A methionine on one of the target's helices stood out at this site, because two helices of the starting binder leaned on it. The target was a DUF2505 family protein from a Myxococcales bacterium, and the binder was a 71-residue minibinder.

Target sequence: MSHVFACSPAELLSVLDDPSFDERMSARTGVVREVLERKEDESGSYVRFRVTANKEIPAVMAKAIGADRIRYEQESRRAAGSTTLAWTIIPMVLASKFQGSGTTTVRATATGCERVIEGELVVKVPIVGKQMEAKLLESVEESYNQAAALAAEMLAERAAGA

Starting binder: RRKKTVKEEYIEMSNIQISYIRELRELRKELKESGADEELIKEVEDMEKEAKEGLKALDLLFLSFGQFVFQ

All structures and outcomes here came from computation, with nothing measured at the bench. Edits always refer to the binder, and each mutant was compared with the parent, meaning the best design up to that point.

## Mutant 1

The Glu50Asp, Asp59Phe and Ser64Ala mutant was predicted to bind far better than the starting design. All three sat in the second helix. Asp50 kept the salt bridge to target Lys97 and added a backbone hydrogen bond. Phe59 covered target Pro58 as well as Met61, plausibly suiting that greasy patch better than a carboxylate, while Ala64 only grazed target Ile70, where serine had packed. No edit could claim sole credit, and all were carried forward.

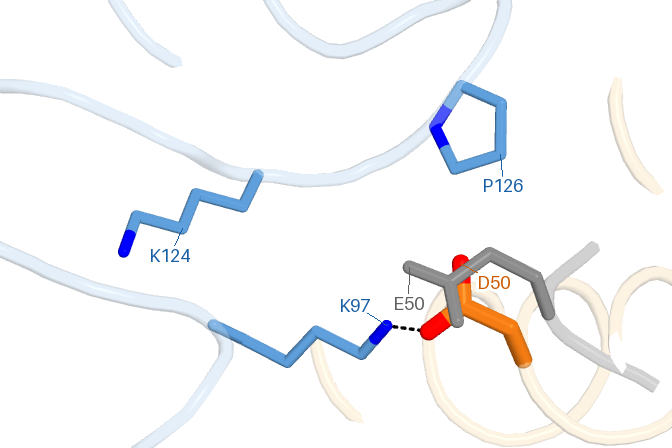
Glu50Asp is shown near target Lys97 and Pro126, with the old side chain gray, the new one orange and target residues blue. Only one of the repeated predictions is pictured each time, with dashes for its possible hydrogen bonds; only those that persist from model to model count as bonds in the text.

## Mutant 2

For Ile16Tyr, Leu60Ile and Leu61Phe, the model expected binding to fall. In the first helix, Tyr16 kept target Val128 but lost Ile127. Ile60 lost target Val93, while Phe61 added target Lys135 to Met132 and Leu136. Poorer hydrophobic fit may have outweighed that gain, and the parent stayed.

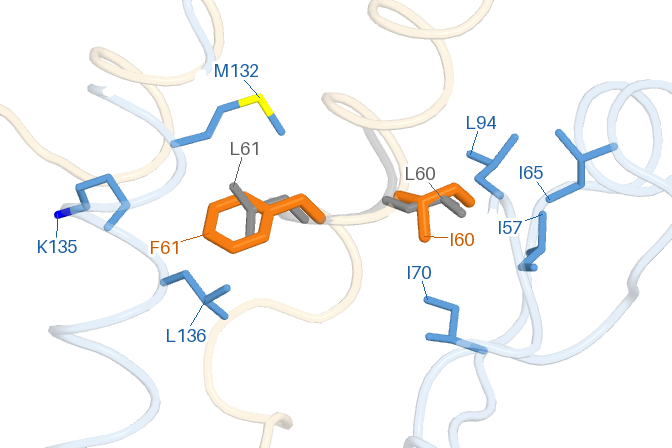
Leu60Ile and Leu61Phe are shown with target Ile70, Leu94, Met132 and Leu136.

## Mutant 3

The edits were Tyr20Phe, Ala57Tyr and Gln71Tyr, and the predicted hold on the target was far looser. Phe20 still touched target Pro126 and Ile127. Tyr57 reached beyond target Lys97 and Phe98 to Leu94, Val123 and Met132, and the terminal Tyr71 spread from target Arg33 onto Phe21, Asp22 and Met25. The extra contacts did not explain the drop, though crowding was possible. None of the edits was kept.

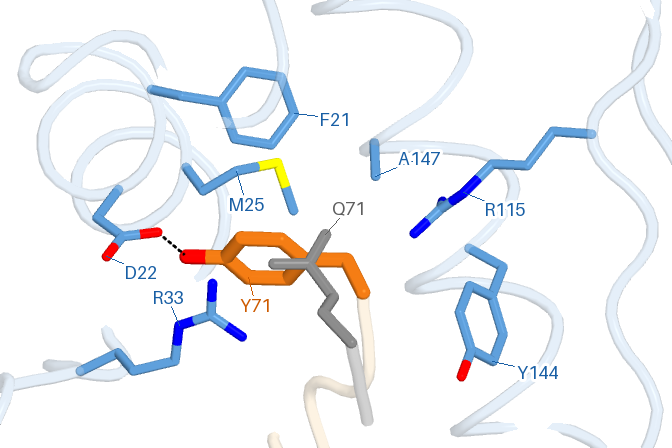
Gln71Tyr is shown with target Phe21, Asp22, Met25 and Arg33.

## Mutant 4

In silico, Lys56Arg left predicted affinity about the same. Both side chains lay against target Met61, and both are long and positive, which probably made them interchangeable here. The parent kept its lysine.

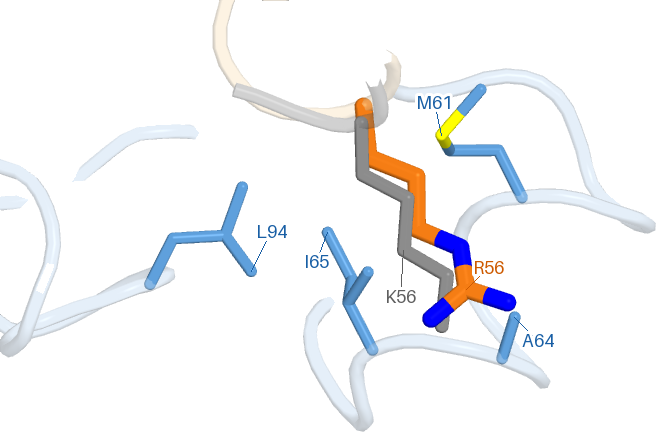
Lys56Arg is shown with target Met61, Ala64, Ile65 and Leu94.

## Mutant 5

With Asp50Arg, modelled engagement with the target likely faded. Aspartate had made a salt bridge and a backbone hydrogen bond with target Lys97, whereas arginine only brushed Lys97 and Pro126. Replacing an attractive charge pair with two positive charges was the probable cost, and Asp50 stayed.

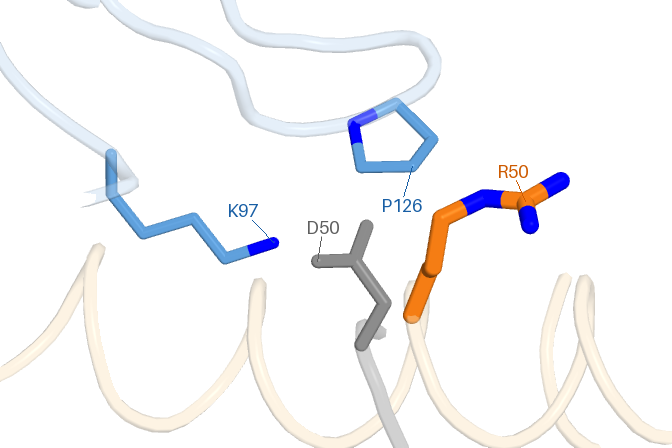
Asp50Arg is shown with target Lys97 and Pro126.

## Mutant 6

Set against the parent, Phe59Val was judged worse in predicted binding. The ring had spanned target Pro58 and Met61, but valine reached only Met61. Although binder Leu63 picked up the proline, this patch seemed to prefer a broad side chain at position 59, so phenylalanine remained.

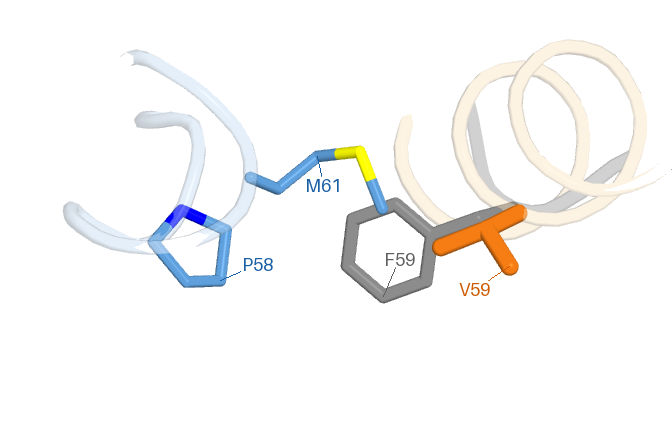
Phe59Val is shown with target Pro58 and Met61.

## Mutant 7

For Phe65His, Gly66Thr and Phe68Gly, the model expected binding to rise. His65 kept the contacts with target Lys135, Glu138 and Ser139, a polar stretch that may suit a polar ring. Thr66 lost glycine's backbone hydrogen bond to target Ser139. In the tail, Gly68 gave up packing against target Leu136 and a backbone hydrogen bond to Ser143.

Meanwhile, binder Tyr10 gained target Lys135, and binder Met13 gained target Val128 and Met132. These mixed changes offered no clear explanation, but all three edits entered the parent.

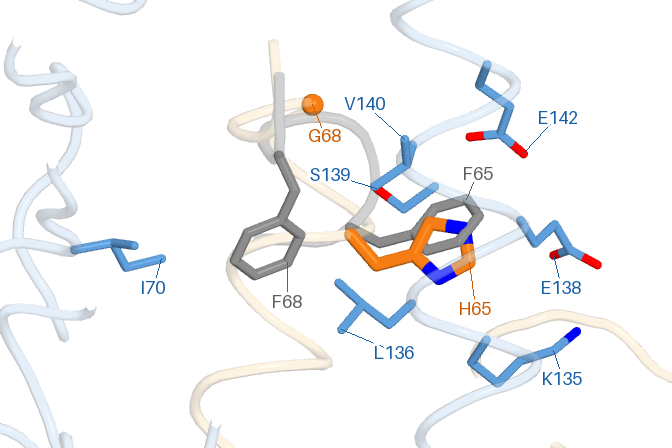
Phe65His and Phe68Gly are shown with target Lys135, Leu136, Glu138 and Ser139.

## Mutant 8

The edits were Gly54His, Leu61Phe and Leu63Ile, and the computed hold was far looser. No reliable bound arrangement emerged, so the new contacts were unknown. In the parent, Gly54 skimmed target Lys97 and Val125, Leu61 rested on target Met132 and Leu136, and Leu63 met target Ile57. Added bulk may have kept the second helix from seating. The set was discarded.

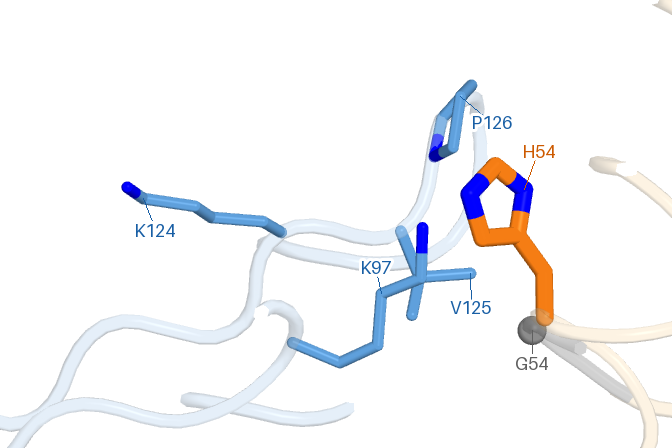
Gly54His is shown with target Lys97, Lys124, Val125 and Pro126.

## Mutant 9

In silico, Gly54Lys, Leu61Val and His65Ile lowered expected affinity sharply, and the parent stood. Again the binder could not be placed with confidence. Like the previous mutant, this one put a side chain at position 54 and replaced the leucine facing target Met132 and Leu136. That made both positions suspects, though swapping histidine for a hydrophobe beside target Glu138 could also have mattered.

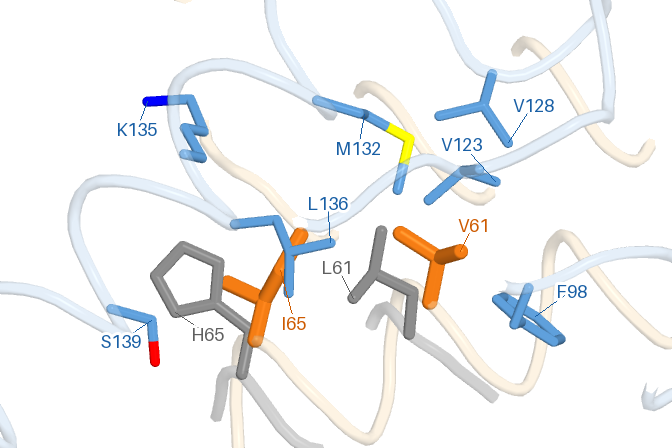
His65Ile and Leu61Val are shown with target Met132, Lys135, Leu136 and Ser139.

## Mutant 10

The Ala64Val mutant's predicted engagement likely weakened. Alanine had only grazed target Ile70 and Ser139. Valine pressed against Ile70, while binder His65 lost target Glu138 and binder Val69 lost target Tyr72. A branched side chain may have displaced its neighbours, and alanine was retained.

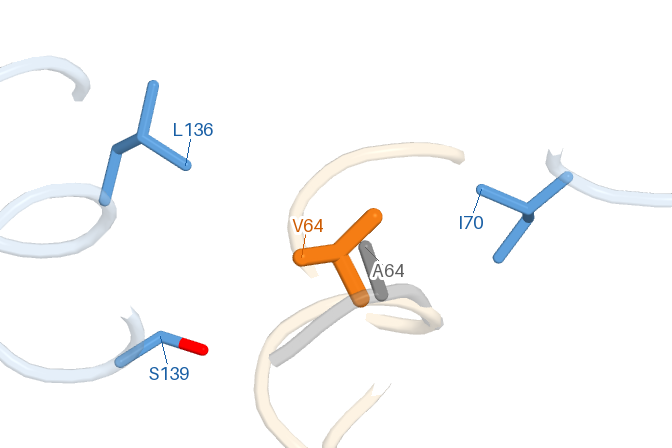
Ala64Val is shown with target Ile70, Leu136 and Ser139.

## Mutant 11

Compared with the parent, Leu60Trp was predicted to bind better. Leucine had touched target Ile70, Val93 and Leu94. Tryptophan let go of Val93 but added target Ile65 and Phe98, suggesting that its broad ring filled this hydrophobic pocket more fully. Binder Leu63 also gained target Met61 and Ile70. Trp60 was carried forward.

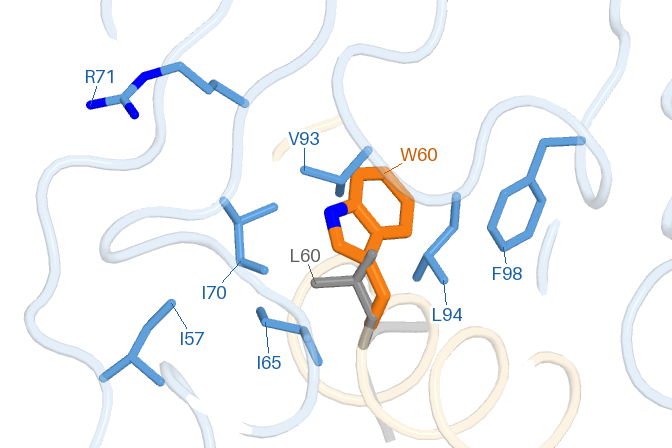
Leu60Trp is shown with target Ile65, Ile70, Leu94 and Phe98.

## Mutant 12

For Glu9Gln, Ile16Thr and His65Tyr, the model expected binding to fall steeply. Gln9 traded a salt bridge to target Lys135 for a hydrogen bond, though it also removed a like charge near target Glu138. Thr16 lost target Ile127, and Tyr65 merely brushed target Ser139, leaving Lys135 and Glu138. Any of these losses could have contributed, and the parent was unchanged.

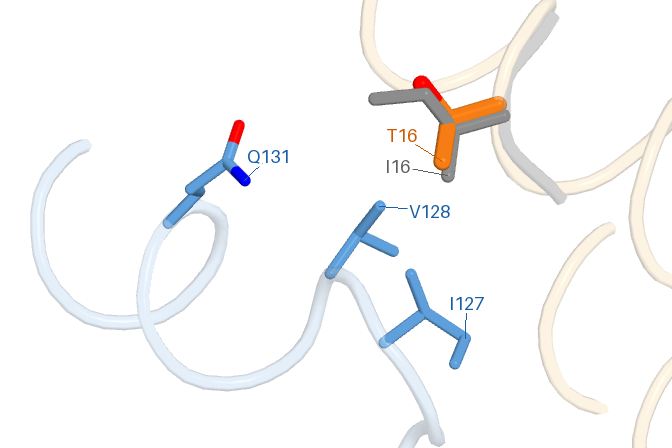
Ile16Thr is shown with target Ile127, Val128 and Gln131.

## Mutant 13

The edits were Tyr10Phe, Leu63Tyr and His65Tyr, and the predicted hold was about as tight as before. Phe10 stayed on target Lys135, and Tyr63 added target Pro58 to Ile57, Met61 and Ile70. Tyr65 kept target Lys135 and Ser139 and hydrogen-bonded to Glu138. With no clear gain, the edits were not adopted.

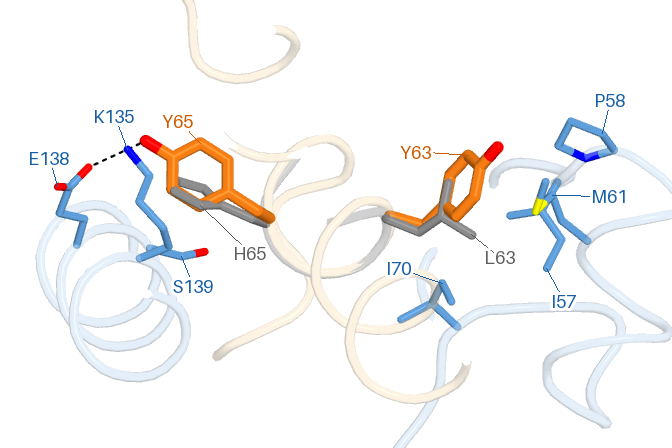
Leu63Tyr and His65Tyr are shown with target Ile57, Pro58, Lys135 and Glu138.

## Mutant 14

In silico, His65Tyr alone greatly lowered predicted affinity. Tyrosine kept target Lys135 and Ser139 but lost Glu138, while binder Val69 and Gln71 both left target Val51. The larger ring perhaps fitted only in some settings, as in the previous mutant, where it reached Glu138. His65 stayed.

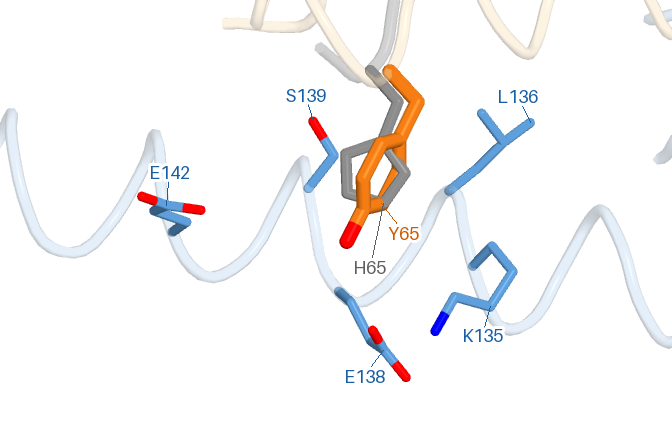
His65Tyr is shown with target Lys135, Glu138 and Ser139.

## Mutant 15

With Ala64Ile, modelled engagement likely faded a great deal, and the edit was dropped. Like valine, isoleucine packed against target Ile70, which alanine had hardly touched. Binder Gln67, Phe70 and Gln71 lost target Ala53, Ser139 and Val31, respectively. The penalty grew with side-chain size, suggesting little spare room here.

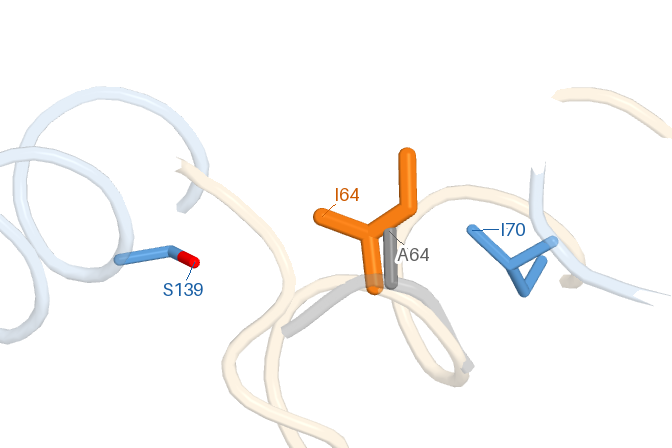
Ala64Ile is shown with target Ile70 and Ser139.

## Mutant 16

The Phe62Tyr, Leu63Tyr and His65Tyr mutant was judged far worse than the parent in predicted binding, and was set aside. Position 62 made no lasting target contact with either ring. Tyr63 again added target Pro58, but Tyr65 lost target Glu138. The result resembled His65Tyr alone, so Tyr63 apparently could not offset that edit here.

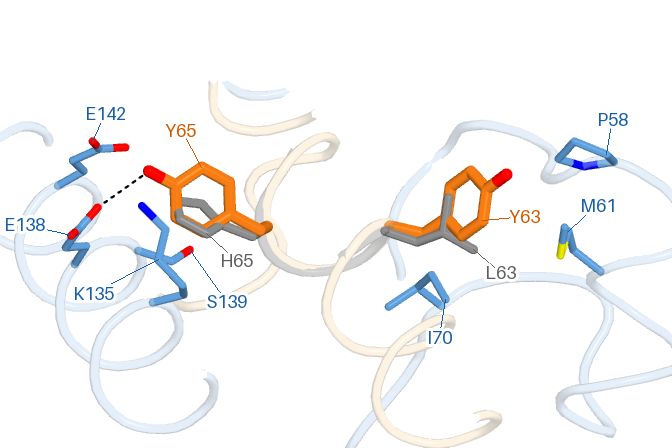
Leu63Tyr and His65Tyr are shown with target Pro58, Met61, Glu138 and Ser139.

## The overall best

Mutant 11 was the best design, predicted to bind far better than the start and with a confidently modelled interface. It carried Glu50Asp, Asp59Phe, Leu60Trp, Ser64Ala, Phe65His, Gly66Thr and Phe68Gly.

Final binder: RRKKTVKEEYIEMSNIQISYIRELRELRKELKESGADEELIKEVEDMEKDAKEGLKALFWLFLAHTQGVFQ

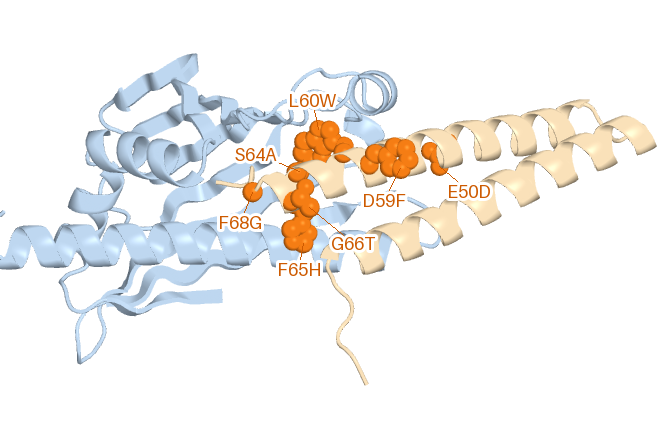
The final complex is shown with the target pale blue, the binder pale orange and side chains that differ from the start as orange spheres.

## What this target wanted

The predictions favored a hydrophobic face on the binder's second helix: phenylalanine at 59 over target Met61, tryptophan at 60 among target Ile65, Ile70, Leu94 and Phe98, and leucine at 61 against target Met132 and Leu136. Flanking that face, they favored an acid at 50 for target Lys97 and histidine at 65 beside target Lys135, Glu138 and Ser139. Binder Met13, Ile16 and Tyr20 covered the target's Pro126 to Met132 stretch, while binder Val69 and Phe70 lay against target Tyr72.

The predictions argued against arginine at 50, valine at 59, branched side chains in place of alanine at 64 and, in most settings, tyrosine at 65. Keeping positions 54 and 57 small and leaving Leu61 alone also looked safer, although those positions were only ever edited alongside others.